The target was a PRD domain-containing protein from Clostridioides difficile. Its binding site was mostly helical, with basic residues set among aromatic and aliphatic side chains and an acidic patch to one side. The binder was a nanobody, numbered here sequentially along its chain. All structures were modelled, so every effect on binding is a prediction and not a measurement.

Target sequence: MNAQLSEGHTLASDITKLIQEVLSIVRYHFRIEFHEESVFYYRFIMHLKFFAQRLLLDSAHEGETDKELLSIIKSKYNKEFECVVKIKNFIKKQYNYILTDDELIYLTIHLAKVVKDSNM

Starting nanobody: QVQLVQSGGGLVQAGGSLRLSCAASVRTVYLLDAGWYRQAPGKQRELVADIDLGGIALYADSGKGRFTISRDNAKNTVYLQMNRLKPEDTAVYYCHAEVILGDRGNAWGQGTQVTVSS

Computed backbone of the complex, before any changes:
């Protein structure tokens, strides 16, 4: 990802701020410390970076809605999905963006893996 | 019982290219994280590449820069594009995926021979 630095604001600094806000929600919800060297944390951060870039550049995201998969994910990862709802509400409020069903699915699955890894 | 069906492979000269495909045998299976492994005779099965549900890929050093893993979630299919093949890439290649259909489980493909002649 390429970002151009400018006085006051850069895309890279705005992406970092959004990621830190999401990580704070996760950290407080689960009361965990991340294992920042793990592949699970790396993948979680990379998905957050791609998501943040789409949101901040106002790029269209046309994910396919899979209501059956979303229902399965909500049931199997209900504690993680509760956290993702907090993230969804934060993003809507602060950025006026509504997470798509596929974004909710991806976020829940990767969050579940990162949280499981952090409790090891 | 879920099976992953592989296609592609075969005999190719060094420097050539092959594309491997891997798809779920039934439409109602969801592939989560998926990857490709390989096994040469007398050796342990080793990771070649893996890709998560959202498309973030990781590569073993042996194929880095030459191999590309990708996926098409609408087709429940994972691909491995192998370029600039070397004789040491000769192996049976297996796809693997974490699957979700009722209980969370793991599924493997049947294996595909790749032979790279010098």
């Amino acid at each position: 990802m390429n970002a151009q630095l400018s006085e006051g604001h850069t895309l890279a600094s705005d992406i970092t701020k959004l990621i830190q806000e999401v990580l704070s929600i996760v950290r407080y919800h689960f009361r965990i410390e991340f294992h920042e060297e793990s592949v699970f944390y790396y993948r979680f951060i990379m998905h957050l970076k791609f998501f943040a870039q789409r949101l901040l550049l106002d790029s269209a995201h046309e994910g396919e809605t899979d209501k059956e998969l979303l229902s399965i994910i909500k049931s199997k990862y209900n504690k993680e999905f509760e956290c993702v709802v907090k993230i969804k509400n934060f993003i809507k409020k602060q950025y006026n963006y509504i997470l798509t069903d596929d974004e909710l699915i991806y976020l829940t699955i990767h969050l579940a893996k990162v949280v499981k890894d952090s409790n090891m | 019982q879920v099976q992953l069906v592989q296609s592609g492979g075969g005999l190719v000269q060094a420097g050539g290219s092959l594309r491997l495909s891997c798809a779920a045998s039934v439409r109602t299976v969801y592939l989560l994280d998926a990857g490709w492994y390989r096994q040469a005779p007398g050796k342990q099965r080793e990771l070649v590449a893996d890709i998560d549900l959202g498309g973030i890929a990781l590569y073993a050093d042996s194929g880095k820069g030459r191999f590309t893993i990708s996926r098409d979630n609408a087709k429940n299919t994972v691909y491995l594009q192998m370029n600039r093949l070397k004789p040491e890439d000769t192996a049976v290649y297996y796809c693997h995926a974490e699957v979700i259909l009722g209980d969370r489980g793991n599924a493997w493909g049947q294996g595909t021979q790749v032979t790279v002649s010098s």

In the starting design, the first running best, CDR2 lay against target R43, H47 and Y106. CDR1 reached target D66, L69 and K113, while CDR3 met target I72, K76, Y77 and K113.

## Candidate 1

In L53R/G54A/L58G/I100L, binder L53 had rested on target Y106, L58 on R43, and I100 on I72 and K76, while G54 hardly made contact. Grafting these mutations onto the running best greatly loosened its predicted grip. No reliable pose emerged. Replacing two packing leucines with a charge and a glycine may have been costly.

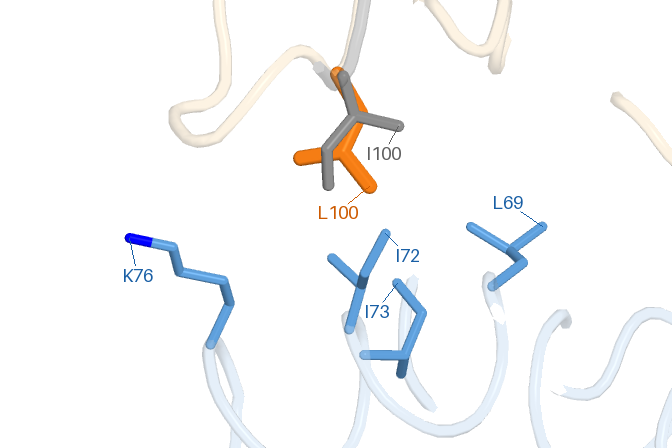
I100L beside target L69, I72, I73 and K76, with the old side chain gray, the new one orange and the target's residues blue. Each close-up shows one of several predicted models, with close polar atoms joined by dashes; some don't hold up in repeat predictions, and the text doesn't count them.

## Candidate 2

L53I/I56L changed the CDR2 residues lying on target Y106 and on target M46, H47 and F50, respectively. Predicted engagement improved, and this became the running best. Binder I53 added target I109, while L56 shifted its packing to target R43 and M46 and kept a backbone hydrogen bond to R43. The new branching probably suited these greasy surfaces, though neither mutation was tested alone.

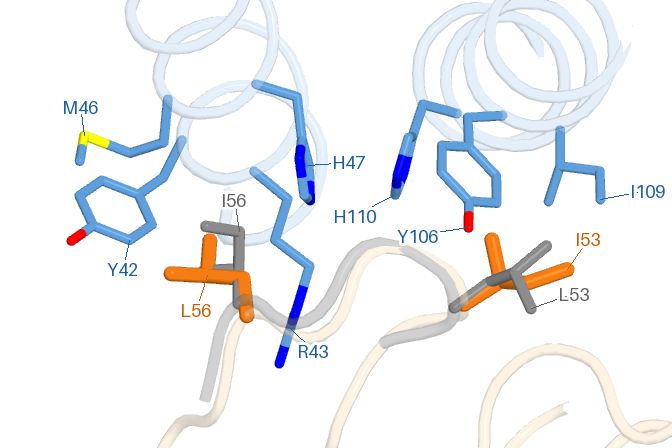
L53I/I56L among target R43, M46, Y106 and I109.

## Candidate 3

Y30H/V99I altered a tyrosine that hydrogen-bonded to target D66 and lay over L69 and I72, plus a valine without steady contact. Judged against the running best, it conferred diminished predicted binding. Binder H30 kept only target L69, suggesting that the smaller ring could not span this patch.

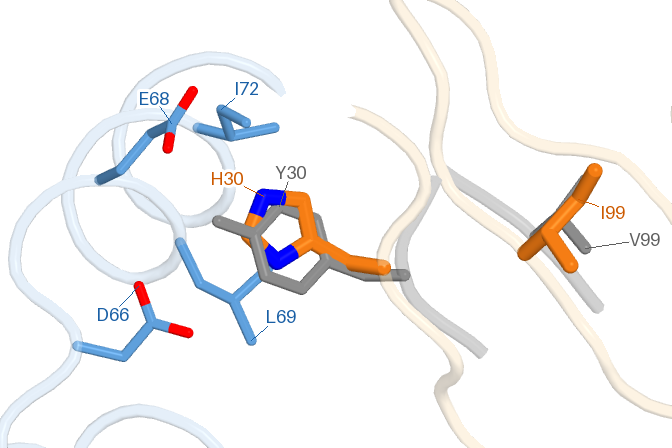
Y30H/V99I, with target D66, E68, L69 and I72.

## Candidate 4

D52E/I53F/G54S/D103S involved binder D52, salt-bridged to target R43 and hydrogen-bonded to H47, and I53, on target Y106 and I109. Binder G54 was nearly free, and D103 paired with target K76. The model expected binding to fall sharply and could not place the nanobody with confidence. Three neighbouring side chains had grown at once, possibly crowding CDR2.

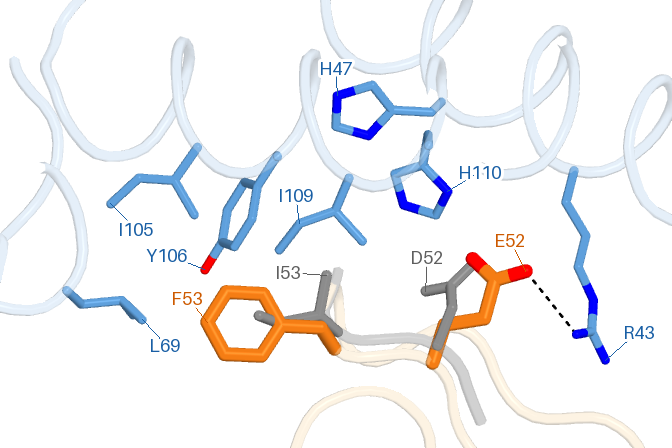
D52E and I53F near target R43, H47, Y106 and I109.

## Candidate 5

D50N/I51T/G54N/V99I replaced a salt-bridge partner of target R43 and three residues with little or no contact. Grafting them in tightened the predicted grip, and all four were carried forward.

Binder N50 hydrogen-bonded to target R43, which gained a salt bridge from binder D33. Binder N54 settled against target H47 and Y106 and hydrogen-bonded to H110, and binder L58 reached target V39. These gains apparently outweighed the loss of two CDR3 bonds to target K76 and of binder I53's contact with target I109. Asparagine plausibly filled a polar gap left by glycine, but the credit belonged to the set.

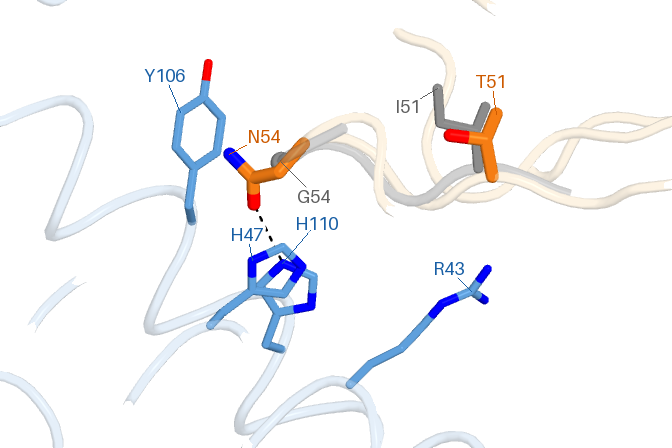
G54N and I51T near target R43, H47, Y106 and H110.

## Candidate 6

Y30K/N50K/D52L/D103E changed the tyrosine on target D66, L69 and I72, two partners of target R43, and an aspartate now only brushing target K76. Predicted engagement was greatly reduced, with no dependable pose. Removing an acid and adding a lysine beside the target's arginine probably made the charges incompatible.

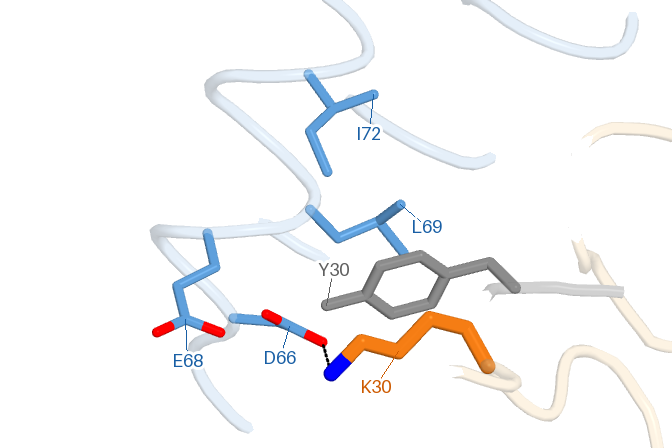
Y30K beside target D66, E68, L69 and I72.

## Candidate 7

Y30H/N54G altered the same tyrosine and removed the side chain bonded to target H110. Judged against the running best, predicted binding was much diminished. Binder H30 again held only target L69, G54 hardly reached the target, and D33 lost its bridge to target R43. CDR3 regained bonds to target K76 and Y77, which evidently did not compensate.

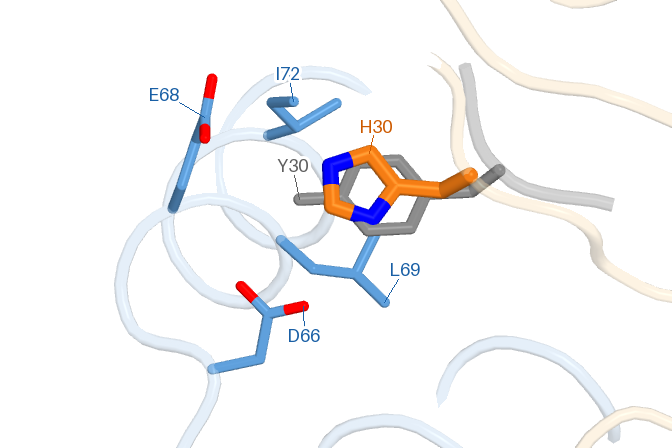
Y30H beside target D66, E68, L69 and I72.

## Candidate 8

In D33H/T51V/D52V/L56N, both aspartates had bridged to target R43, and D33 also to target K113. Binder T51 had grazed target R43, and L56 had covered target Y42, R43 and M46. The model expected binding to fall steeply and found no convincing pose. Losing both acids likely left the target's arginine without a countercharge.

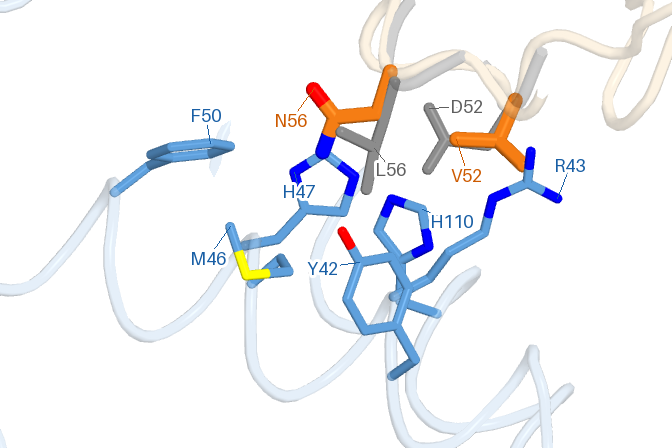
L56N and D52V laid onto the earlier design's pose, near target Y42, R43, M46 and H47.

## Candidate 9

D33E/I100W lengthened the acid between target R43 and K113 and enlarged the residue on target I72 and K76. Grafting the pair in severely loosened the predicted grip, leaving the pose uncertain. The charge was preserved, so excess length or bulk was the likelier problem.

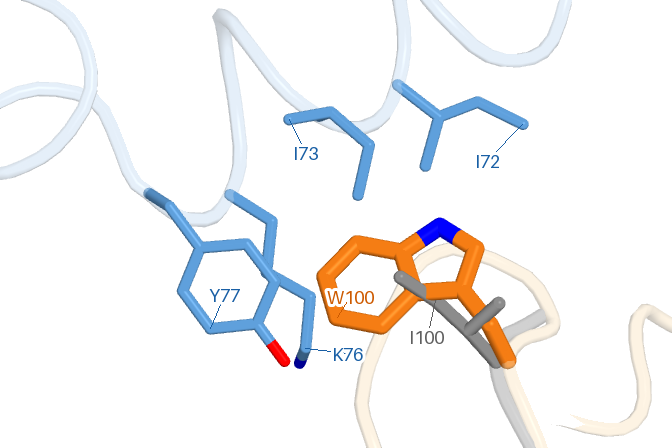
I100W laid onto the earlier design's pose, near target I72, I73, K76 and Y77.

## Candidate 10

I53V/N54I changed two residues lying on target Y106, the second also bonded to target H110. Predicted engagement dropped far below the running best, without a trustworthy pose. Isoleucine's side chain cannot hydrogen-bond to a histidine, and the shorter valine may have packed less well.

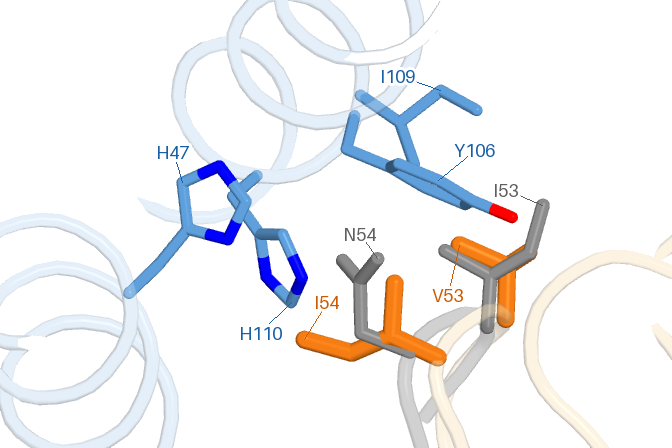
I53V/N54I near target H47, Y106, I109 and H110.

## Candidate 11

Y30L/L56D replaced the tyrosine bonded to target D66 and the leucine over target Y42, R43 and M46. Judged against the running best, it conferred far weaker predicted binding, and no pose was well supported. Leucine lacked the hydroxyl, while aspartate probably suited the greasy patch poorly despite the nearby arginine.

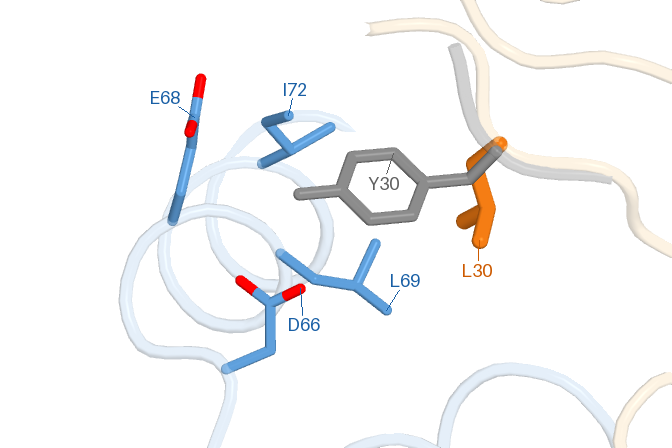
Y30L laid onto the earlier design's pose, near target D66, E68, L69 and I72.

## Candidate 12

Y30H/N54G/L101F/D103N changed the partners of target D66 and H110, along with two CDR3 residues making little or no contact. The model expected binding to fall a long way. Binder H30 did bond to target D66 this time, and N103 to target K76, but H30 missed target I72 and G54 offered almost nothing. A hydrogen bond at binder position 30 thus seemed insufficient without the surrounding packing.

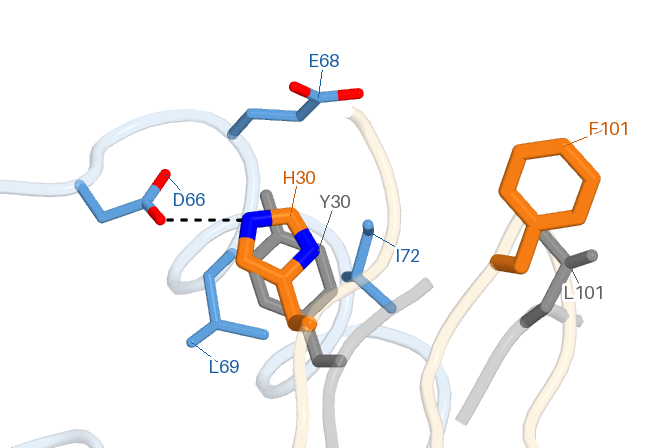
Y30H and L101F, with target D66, E68, L69 and I72.

## Candidate 13

L32I/N50E altered a leucine skimming target Y77 and I109 and the asparagine bonded to target R43. Grafting them in greatly weakened the predicted grip. Binder I32 met target I109 and E50 formed a salt bridge with target R43, but binder L56 lost its backbone bond to R43 and its packing on target M46. The longer acid may have disturbed its neighbours' fit.

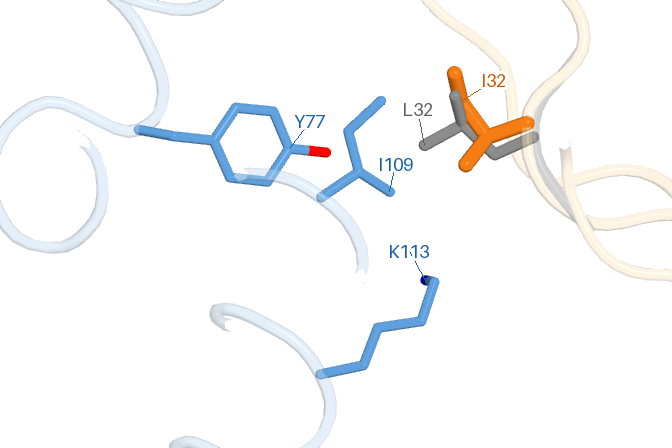
L32I near target Y77, I109 and K113.

## Candidate 14

Y30R/N50S replaced the ring over target D66, L69 and I72 and shortened a partner of target R43. Predicted engagement was much reduced. Binder R30 bridged to target D66 and E68 but gave up the hydrophobic packing. Binder S50 still bonded to target R43, though L56's backbone no longer did. Exposed salt bridges were probably a poor exchange for those contacts.

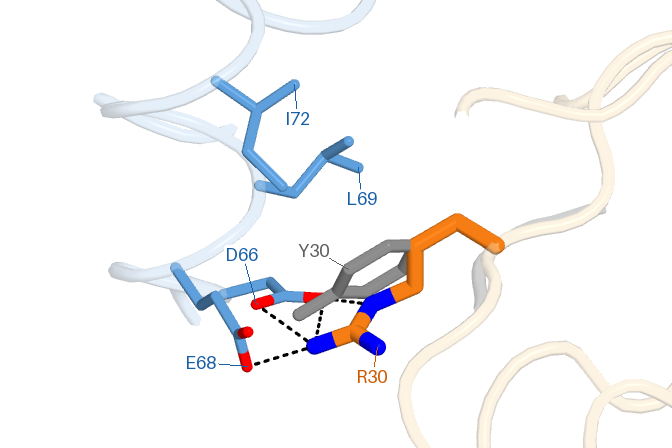
Y30R beside target D66, E68, L69 and I72.

## Candidate 15

T28S/R104Q changed a CDR1 and a CDR3 residue, neither in steady contact with the target. Judged against the running best, it conferred improved predicted binding, and both mutations were kept. Neither new residue made steady contact, so the contacts did not explain the gain. Removing a positive charge may have helped, since binder R104 had started out near target K113.

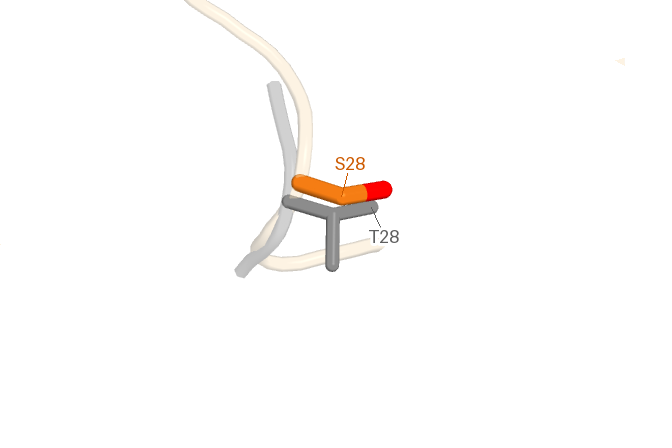
T28S, with no target residue close enough to be drawn.

## Candidate 16

N50E/L56T altered two residues hydrogen-bonded to target R43, the leucine also covering target Y42 and M46. The model expected binding to fall markedly. Both replacements only grazed target R43, and binder D52 lost hold of target H47. Threonine was probably too small and polar for this patch, though the glutamate may also have contributed.

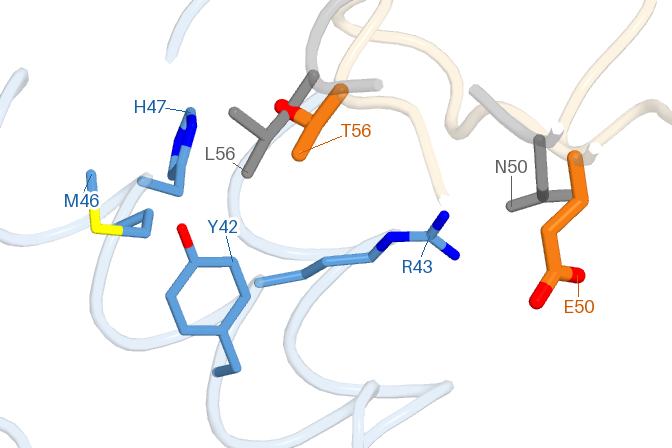
N50E/L56T near target Y42, R43, M46 and H47.

## Candidate 17

Y30P/L56P put prolines at the residues bonded to target D66 and, through the backbone, to target R43. Grafting them in drastically loosened the predicted grip and left no credible pose. Proline likely removed side-chain packing and constrained both loops.

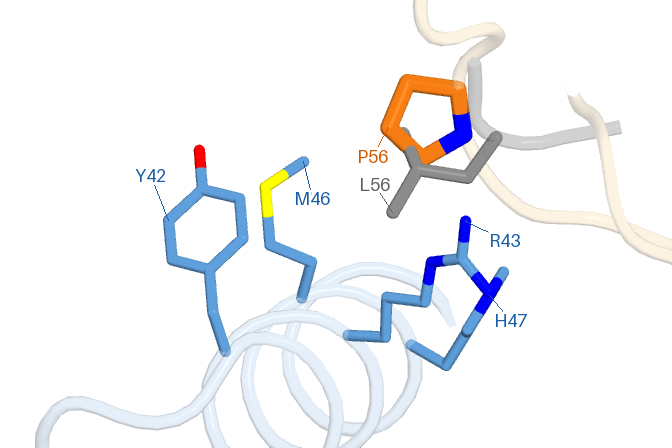
L56P near target Y42, R43, M46 and H47.

## Candidate 18

D33F/T51Q replaced the acid that bridged to target R43 and lay against K113, plus a threonine at the fringe of R43. Predicted engagement was reduced. Binder F33 packed against target I109, H110 and K113, but the salt bridge was gone, and binder Y30, I53 and L56 each lost a contact. The ring may have nudged the other residues out of place.

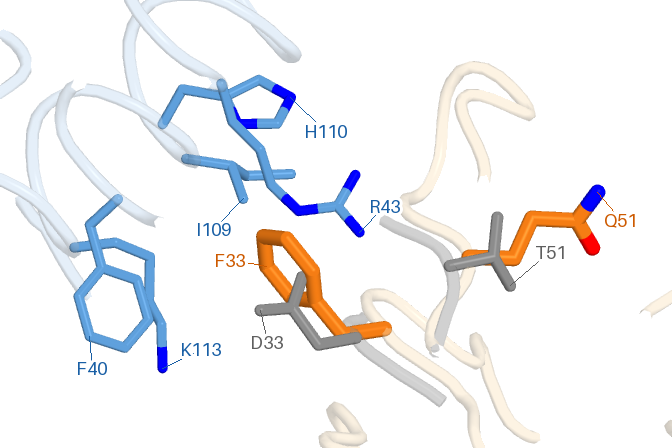
D33F/T51Q near target F40, R43, I109, H110 and K113.

## The overall best

Candidate 15 was the best design, carrying T28S/D50N/I51T/L53I/G54N/I56L/V99I/R104Q. Its predicted binding was far better than the start's, although the modelled interface was only moderately confident.

Final nanobody: QVQLVQSGGGLVQAGGSLRLSCAASVRSVYLLDAGWYRQAPGKQRELVANTDINGLALYADSGKGRFTISRDNAKNTVYLQMNRLKPEDTAVYYCHAEIILGDQGNAWGQGTQVTVSS

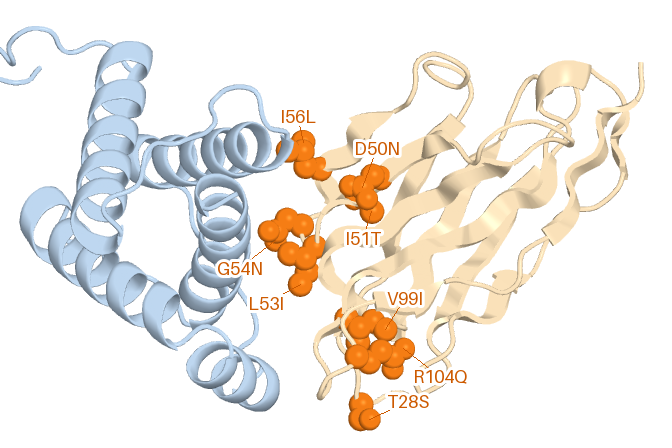
The final complex, with the target pale blue, the binder pale orange and side chains that differ from the start as orange spheres.

## What the target wanted

The predictions favored an interface centred on target R43, with short acids at binder positions 33 and 52 and a neutral amide at 50. They favored asparagine at binder 54 against target H47, Y106 and H110. Binder E98 supplied a salt bridge to target K113, though it was never varied.

Around this polar centre, they favored medium aliphatic side chains: binder I53 on target Y106 and I109, L56 on target Y42, R43 and M46, L58 on target V39 and R43, and I100 on target I72 and K76. Tyrosine at binder 30 combined a hydrogen bond to target D66 with packing on L69 and I72, and no candidate replacing it fared as well.

The predictions disfavored removing or lengthening the two aspartates, placing lysine or glutamate at binder 50, and putting polar residues or proline at 56. Because mutations always came in groups, these preferences remained inferences. New salt bridges did not rescue candidates that lost established packing and hydrogen bonds.